The target is an archaeal GRAM domain-containing protein, possibly just one domain of it, and the binder is an antibody Fv.

Target sequence: MAKEVQKDPVLGEIKGKMPLYKNGLDMSGDIILCEEGLIVRAEGNTLKVPFRYVQMLEKASDMPLGKVGVEFEAYDQMGEKHYFSFGMSEQHFKTLKKAIGK

Starting Fv: VH: DVQLKQSGSSLVQPSQSLSVTCTVSGFSLSKSIIHWVRQSPGKGLEWLGVILSEGPTYYNAAFISRLSITKDNSKSQVFFKMNSLQARDTAIYYCARDDYRRGGGSAIAYWGQGTSVTVSS VL: DIQVTQTPSSLSASLGGKVTITCKTSQDVEKFLAWYQHKPGKGPRLLIHYGSNLQPGIPSRFSGSGSGRDYSFSISNLEPEDIATYYCLQNKKGGTFGGGTKLEIK

Backbone model:
Amino acid sequence: MAKEVQKDPVLGEIKGKMPLYKNGLDMSGDIILCEEGLIVRAEGNTLKVPFRYVQMLEKASDMPLGKVGVEFEAYDQMGEKHYFSFGMSEQHFKTLKKAIGK
Amino acid sequence: DVQLKQSGSSLVQPSQSLSVTCTVSGFSLSKSIIHWVRQSPGKGLEWLGVILSEGPTYYNAAFISRLSITKDNSKSQVFFKMNSLQARDTAIYYCARDDYRRGGGSAIAYWGQGTSVTVSS
Amino acid sequence: DIQVTQTPSSLSASLGGKVTITCKTSQDVEKFLAWYQHKPGKGPRLLIHYGSNLQPGIPSRFSGSGSGRDYSFSISNLEPEDIATYYCLQNKKGGTFGGGTKLEIK
């Protein structure tokens, strides 16, 4: 019961969870890395996107404690553009960048 | 040097199709977003559609039934096709690159030279 | 579909003066609104993106502001090279240009 493989109905198996930070390193959301895409929970919104709809993931700044400032842009499947700015660990940023192929 | 070079001007008869090729250099097409925009004497600038880096496309609803944007990353080329042209489609057609802008996501910043298209009556 | 109403359609102003152009959208575009300068025989030139962000290389006398459905663009200290047609573009959902504002300097 407690150890089932967790899946998103559209994006498949959940592979990991990456905390996001804002405003002096306060936790402000997360990214759930799935088999086929991402679930971004930031700025009071939830965005589910396949990897191929992610258009930008860029380091914008250095932050304390091994973190980086990041800019993210994706389109949803309805053709709407979504932009987020957040902090994350540099290790998670590299993992995410590799996963989306950008 | 970022460049978008478009195929040359066209004279098109009514009901025929327009094809424009946009050849890019100075950046990787496979990692880029390309828009198509036209400028007509009566309507100014009009957004036509976009192709995302991984291939998804979105079109202006007024054109979706007759517009196709495709690309070939190995040739660094984007292909614009519009069917059933009429006199109102006389315009300058542009391809344009949408790329990273710090502090606000991406924006259209680099434009081709334009392709002048005249639809004879 | 998001409609964009740009006003005014034309302006006439003096050198050294200031003009303001507005764009109203039919839906909240969440600052996905940019401003372009367009001169005959040239492609459009990006001035402002994301509502208010000045494109590198553009003089600071160009500015943008706004949020939601209401956006403004201003040029201060007008120079002769500012004679052009100006457009806003929403790109929250697809794209929609405003109708343009033709600027003349007297």
């Amino acid at each position: 019961m407690a150890k089932e493989v967790q899946k998103d109905p559209v994006l498949g198996e959940i592979k990991g969870k990456m905390p996001l930070y804002k405003n002096g390193l306060d936790m402000s959301g997360d990214i759930i890395l799935c088999e086929e895409g991402l679930i971004v929970r930031a700025e009071g919104n939830t965005l589910k996107v396949p990897f191929r709809y992610v258009q930008m993931l860029e380091k914008a700044s250095d932050m304390p404690l091994g973190k980086v400032g990041v800019e993210f842009e994706a389109y949803d499947q309805m053709g709407e553009k979504h932009y987020f700015s957040f902090g994350m660990s540099e290790q998670h940023f590299k993992t995410l960048k590799k996963a989306i192929g950008k | 040097d970022v460049q978008l070079k478009q195929s040359g001007s066209s004279l098109v008869q009514p009901s025929q199709s327009l094809s424009v090729t946009c050849t890019v250099s100075g950046f990787s097409l496979s990692k880029s977003i390309i828009h198509w925009v036209r400028q007509s004497p009566g309507k100014g600038l009009e957004w036509l559609g976009v192709i995302l880096s991984e291939g998804p496309t979105y079109y202006n609803a007024a054109f979706i039934s007759r517009l196709s944007i495709t690309k070939d990353n190995s040739k660094s080329q984007v292909f614009f096709k519009m069917n059933s042209l009429q006199a109102r489609d006389t315009a300058i057609y542009y391809c344009a690159r949408d790329d990273y802008r710090r502090g606000g996501g991406s924006a259209i910043a680099y434009w081709g030279q334009g392709t002048s298209v005249t639809v004879s009556s | 579909d998001i409609q964009v109403t740009q006003t005014p359609s034309s302006l006439s102003a003096s050198l050294g003066g200031k003009v303001t152009i507005t764009c109203k959208t039919s839906q909240d575009v969440e600052k996905f609104l940019a401003w372009y300068q367009h001169k005959p025989g040239k492609g459009p030139r990006l001035l402002i993106h994301y509502g208010s962000n000045l494109q590198p290389g553009i003089p600071s006398r160009f500015s943008g502001s706004g949020s939601g459905r209401d956006y403004s663009f201003s040029i201060s200290n007008l120079e002769p090279e500012d004679i052009a047609t100006y457009y806003c573009l929403q790109n929250k959902k697809g794209g929609t240009f405003g109708g343009g504002t033709k600027l003349e300097i007297k």

The site centers on target strands carrying Q55, M56, E71, E73, Y75 and E80 through Y83, with helical R52 and Y53 and the terminal K102 nearby. Numbering is sequential along each chain, without an antibody numbering scheme. All structures and binding effects here are computed estimates, untested by experiment. Each mutant is built on and compared with the parent, the best design up to that point.

## Mutant 1

Heavy-chain G103->N + G105->R is a predicted loss for binding. In CDR-H3, the backbone hydrogen bond at position 103 switches from target E71 to Y83, and the new arginine rests against Y83. Heavy-chain Y100 and R102 lose their hydrogen bonds to target E71 and A60, suggesting that the larger side chains unsettle the loop. Neither change is kept.

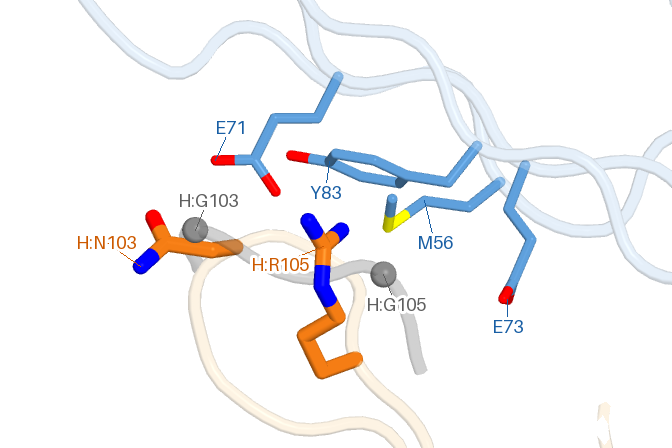
Heavy-chain G103->N + G105->R with target M56, E71, E73 and Y83 in blue, old side chains in gray and new ones in orange. Each close-up shows one of several predicted models, with close polar atoms joined by dashes; a bond that most other predictions lack is treated as absent in the text.

## Mutant 2

Heavy-chain S106->D is expected to make the binder far less potent at binding the target than the parent. This CDR-H3 serine hydrogen-bonds to both target E73 and K81. Aspartate forms a salt bridge with K81 but gives up those bonds and puts a negative charge beside E73. A neutral hydroxyl probably suits this pair of opposite charges better, and serine stays.

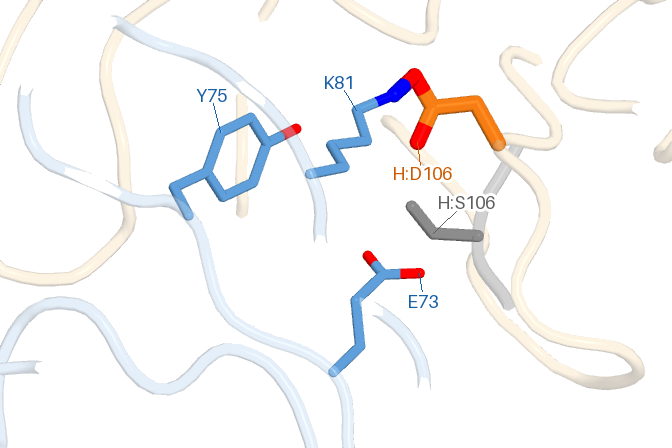
Heavy-chain S106->D near target E73, Y75 and K81, with the old binder laid onto the new pose.

## Mutant 3

It would seem that heavy-chain Y58->F + G104->A leaves predicted affinity higher. The CDR-H2 tyrosine touches target Y75 and G79 and hydrogen-bonds to the D76 backbone. Phenylalanine gives up that bond but also reaches target Y53, Q77 and M78. In CDR-H3, alanine loses the glycine's backbone bond to target E71. Broader ring packing may outweigh the lost bonds, though the changes are not tested separately. Both enter the parent.

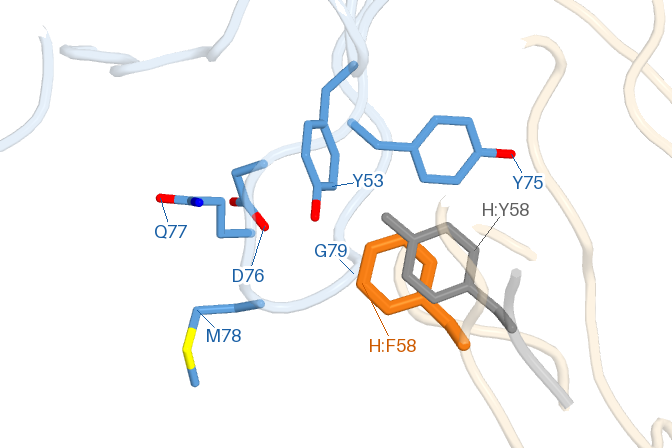
Heavy-chain Y58->F among target Y53, Y75, D76, Q77, M78 and G79.

## Mutant 4

As a result of heavy-chain D98->F, predicted affinity is lost. The CDR-H3 aspartate only grazes target Y75 and K81, whereas phenylalanine lies against K81. The added contact does not explain the loss, though a ring may be a poorer neighbor for lysine than an acid is. Aspartate stays.

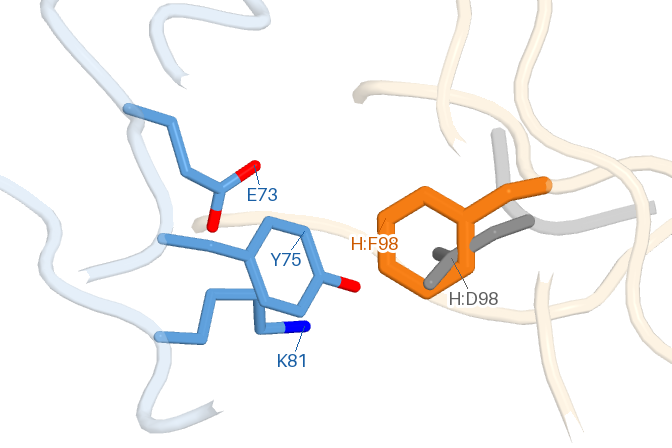
Heavy-chain D98->F beside target E73, Y75 and K81.

## Mutant 5

Heavy-chain G103->S + light-chain G94->N is a loss for modeled binding. The CDR-L3 asparagine gains a backbone hydrogen bond with target G79, which glycine hardly reaches. In CDR-H3, position 103 loses its bond to target E71, and heavy-chain S106 loses bonds to target E73 and K81. The CDR-H3 losses plausibly dominate. Both glycines stay.

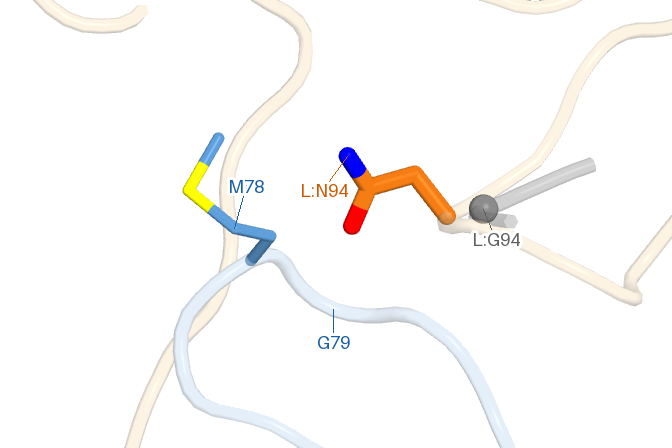
Light-chain G94->N next to target M78 and G79.

## Mutant 6

Heavy-chain G105->I is predicted to render the binder less potent at binding than the parent. Glycine only skims target E73 and Y83, while isoleucine settles against Y83. Touching that ring is apparently not enough, and the branched residue may fit the loop's shape poorly. The change is dropped.

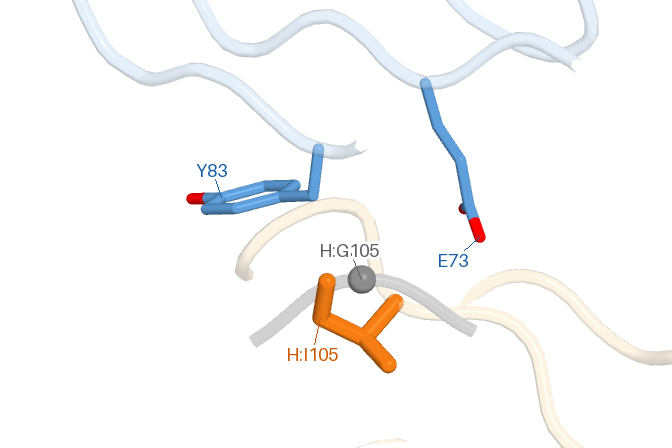
Heavy-chain G105->I near target E73 and Y83.

## Mutant 7

Heavy-chain G55->L + F58->L seems to leave computed affinity about where it was. Leucine at 58 keeps only target G79 from the ring's broad patch, while leucine at 55, where glycine had no steady contact, takes over target Y53 and Y75. One CDR-H2 position may be compensating for the other, amid other shifts that include a lost salt bridge to target K102. The parent is unchanged.

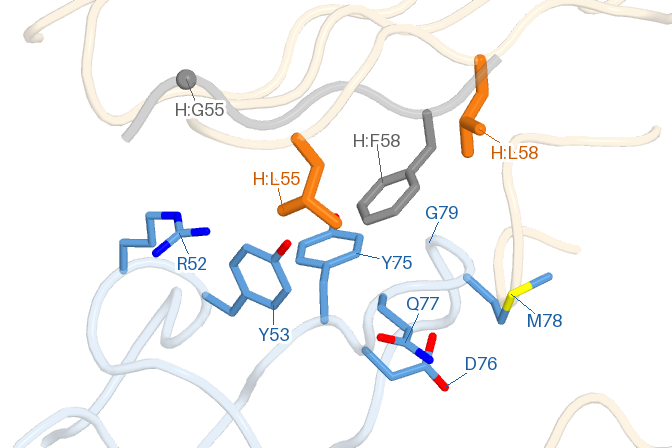
Heavy-chain G55->L + F58->L with target R52, Y53, Y75 and D76 through G79.

## Mutant 8

With heavy-chain G105->P, the models show affinity gained. Proline sits against target Y83, which glycine only brushes. Heavy-chain A104 also gains a backbone hydrogen bond to that tyrosine, and heavy-chain D98 a salt bridge with target K81. Since isoleucine reaches Y83 too, the benefit probably comes from proline holding the backbone in a suitable shape. Proline joins the parent.

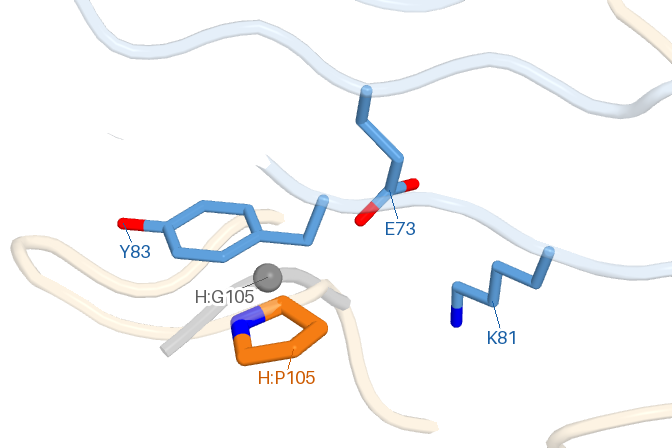
Heavy-chain G105->P with target E73, K81 and Y83.

## Mutant 9

Heavy-chain E54->D + R101->Y is a predicted gain for binding. The shorter CDR-H2 acid keeps both the contact with target R52 and the salt bridge to K102. In CDR-H3, tyrosine is as marginal a neighbor of target E71 as arginine was. The contacts do not explain the gain or show which change supplies it. Both are carried forward.

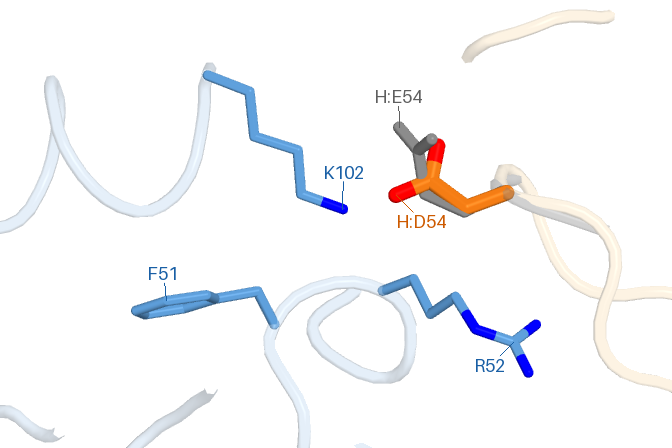
Heavy-chain E54->D near target F51, R52 and K102.

## Mutant 10

Heavy-chain I33->Y + Y101->I may make the binder less potent at binding than the parent, by prediction. In CDR-H1, tyrosine keeps the isoleucine's contact with target Q55, adds a hydrogen bond to its backbone and reaches Y75. Position 101 still scarcely meets target E71. Light-chain F32 loses touch with target H82, but the contacts give no clear cause. Neither change is kept.

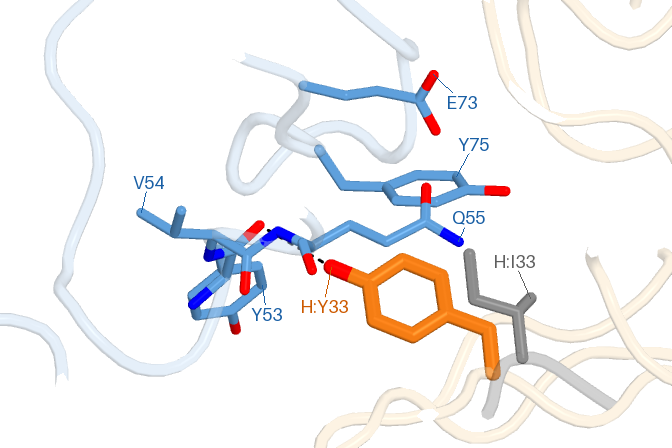
Heavy-chain I33->Y with target Y53, V54, Q55, E73 and Y75.

## Mutant 11

It would seem that light-chain F32->L leaves expected affinity roughly unchanged. The CDR-L1 phenylalanine lies along target K81 and H82, and leucine retains only K81. The H82 contact therefore appears to matter little. Phenylalanine remains in the parent.

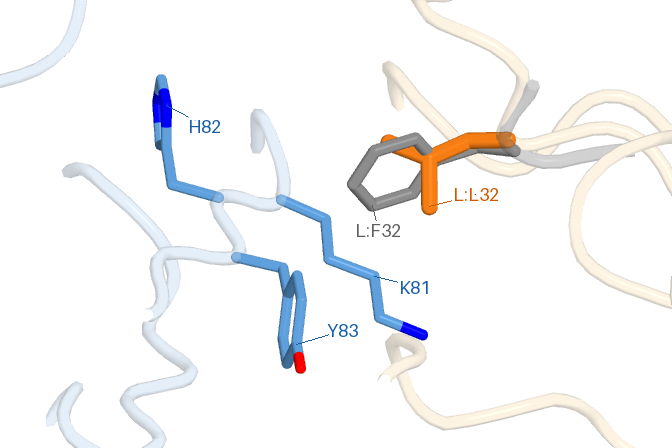
Light-chain F32->L against target K81, H82 and Y83.

## Mutant 12

As a result of heavy-chain F58->Y + S106->N, modeled affinity is lost. Tyrosine preserves the ring's contacts and restores the hydrogen bond to the target D76 backbone. Asparagine keeps most of the serine's bonding but loses the side-chain bond to target K81, and the salt bridge from heavy-chain D98 to K81 also goes. A weaker hold on that lysine is a plausible cause, though either change could contribute. Both are dropped.

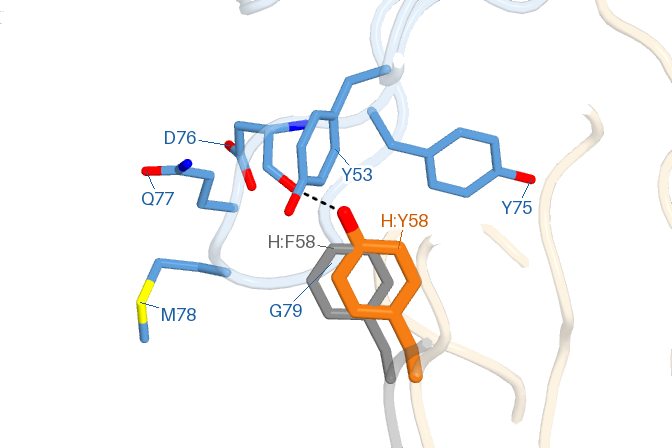
Heavy-chain F58->Y among target Y53, Y75 and D76 through G79.

## Mutant 13

Heavy-chain P56->T + P105->R is a large predicted loss for binding. Arginine keeps contact with target Y83, hydrogen-bonds to it and forms a salt bridge with E71. In CDR-H2, threonine keeps target Y53 but loses R52. Heavy-chain S53 loses its bonds to target Q55, and heavy-chain D54 switches its salt bridge from target K102 to R52. Removing the prolines may loosen both loops, and both prolines are retained.

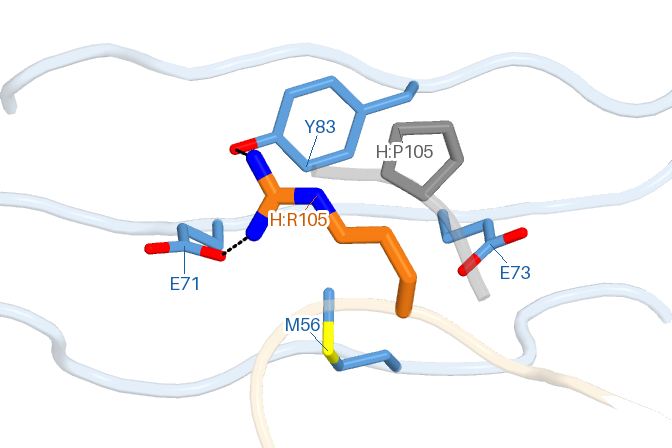
Heavy-chain P105->R with target M56, E71, E73 and Y83.

## Mutant 14

Heavy-chain D54->A + Y100->F is expected to leave the binder about as potent at binding as the parent. Alanine still touches target R52 but cannot form the salt bridge to K102. In CDR-H3, phenylalanine keeps the tyrosine's contact with target M56 and adds Q55. Either the bridge and the hydroxyl matter little or the changes offset each other. The parent stands.

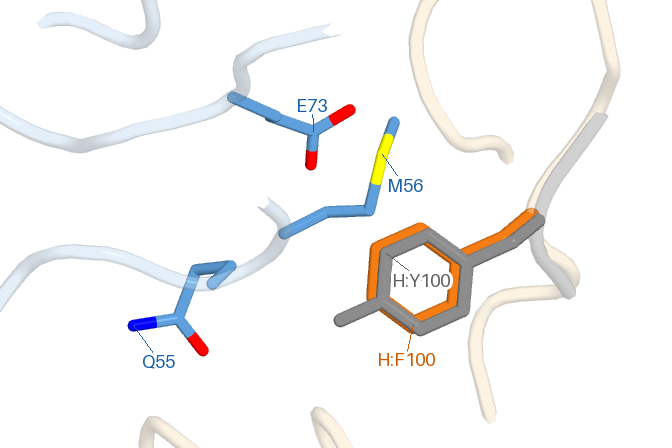
Heavy-chain Y100->F near target Q55, M56 and E73.

## Mutant 15

It would seem that heavy-chain D54->S + P105->E leaves predicted affinity far lower. Serine keeps target R52 and gives up the K102 salt bridge. Glutamate still touches target Y83 and pairs with K81, but sits close to the like-charged E73. Because the K102 bridge also goes in mutant 14 with no net cost, suspicion falls on the repulsion and the missing proline. Neither change is kept.

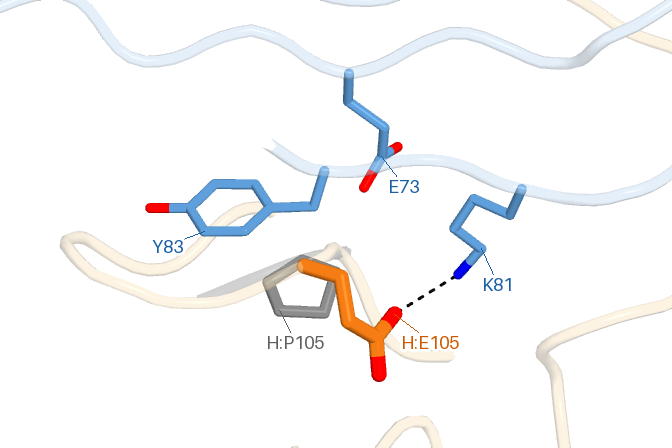
Heavy-chain P105->E with target E73, K81 and Y83.

## Mutant 16

With heavy-chain R102->N + G103->W, computed affinity is lost. Asparagine has no steady contact in place of the arginine's hydrogen bond to the target A60 backbone. Tryptophan leans on A60 but loses the glycine's backbone bond to target E71, and heavy-chain D98 loses its salt bridge to target K81. Bulk seems a poor substitute for these polar links. Both changes are dropped.

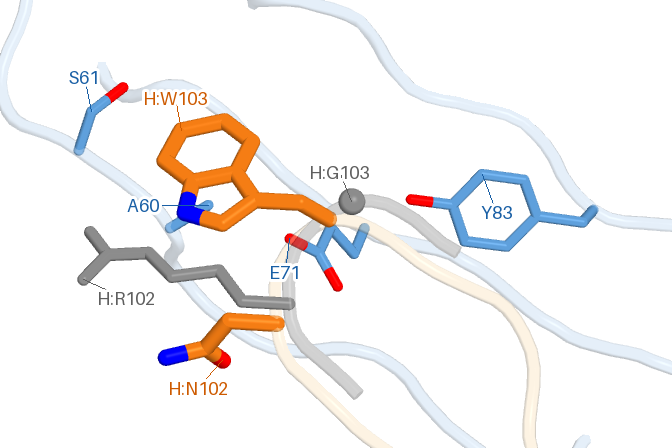
Heavy-chain R102->N + G103->W near target A60, S61, E71 and Y83.

## Mutant 17

Heavy-chain R102->H + light-chain K92->D is a large loss for predicted binding. Histidine fails to keep the bond to target A60, and the bridge from heavy-chain D98 to target K81 disappears. The CDR-L3 aspartate keeps the backbone pairing with K81 but loses the lysine's side-chain bond to that backbone. An acid may also be unwelcome near target E80, though the two changes cannot be separated. Neither is kept.

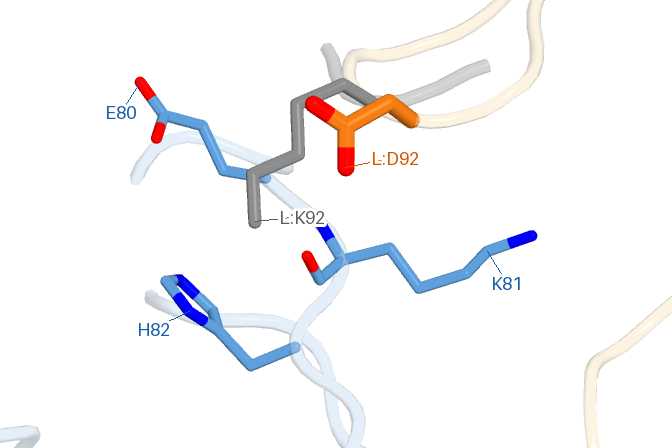
Light-chain K92->D beside target E80, K81 and H82.

## Mutant 18

Heavy-chain P56->E + A104->M is predicted to render the binder less potent at binding than the parent. Glutamate keeps the proline's contacts with target R52 and Y53, adding a salt bridge to the first and a hydrogen bond to the second. Methionine preserves the backbone bond to target Y83. Elsewhere, heavy-chain D98 loses target K81 and light-chain F32 loses target H82. Altered loop shapes may outweigh the new bonds, and both changes are dropped.

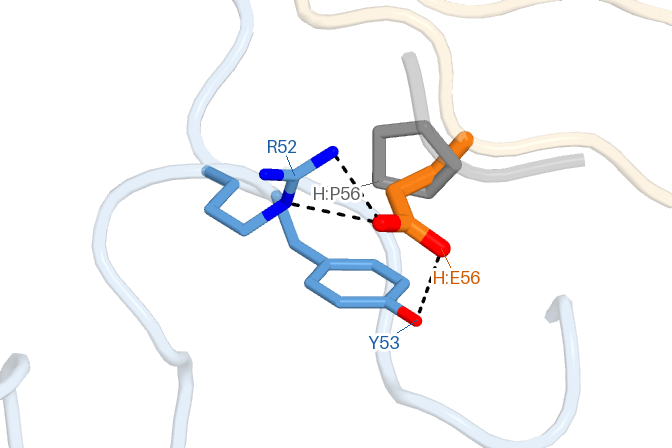
Heavy-chain P56->E with target R52 and Y53.

## The resulting design

The best design is mutant 9, which differs from the start by heavy-chain E54->D + Y58->F + R101->Y + G104->A + G105->P. It is predicted to bind far better than the starting Fv, and its interface is modeled with confidence.

Final Fv: VH: DVQLKQSGSSLVQPSQSLSVTCTVSGFSLSKSIIHWVRQSPGKGLEWLGVILSDGPTFYNAAFISRLSITKDNSKSQVFFKMNSLQARDTAIYYCARDDYYRGAPSAIAYWGQGTSVTVSS VL: DIQVTQTPSSLSASLGGKVTITCKTSQDVEKFLAWYQHKPGKGPRLLIHYGSNLQPGIPSRFSGSGSGRDYSFSISNLEPEDIATYYCLQNKKGGTFGGGTKLEIK

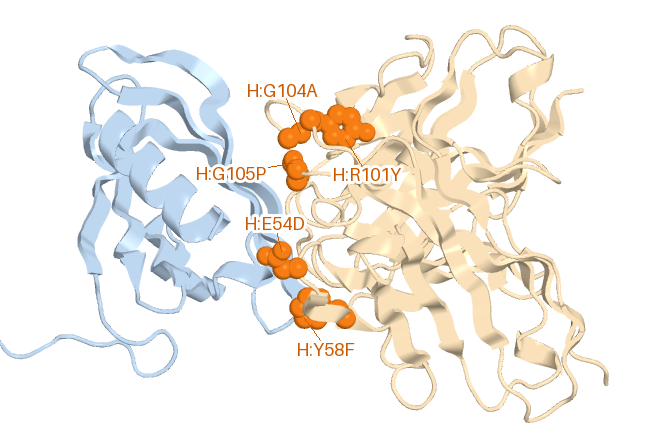
The whole final complex, with the target in pale blue, the binder in pale orange and side chains that differ from the start as orange spheres.

The predictions favor a CDR-H3 whose shape fits the target strands around E71, E73, K81 and Y83. The clearest preferences are heavy-chain P105 against target Y83, the small neutral S106 between target E73 and K81, and the acidic D98 near K81. Heavy-chain G103 and R102 bond to target E71 and the A60 backbone. Every replacement of either fares worse, although always alongside another change.

In CDR-H2, the models favor hydrophobic cover for target Y53 and Y75, supplied by heavy-chain F58 and P56, with heavy-chain S53 hydrogen-bonding to target Q55. The salt bridge to target K102 looks less important. Light-chain K92 holds the target K81 backbone, and light-chain position 32 accepts either phenylalanine or leucine against that residue.

The predictions argue against new acids beside target E73, larger residues at heavy-chain 103, and replacing the prolines at heavy-chain 56 and 105. An extra salt bridge or packing contact does not by itself improve modeled binding here, especially when existing hydrogen bonds are lost along the way.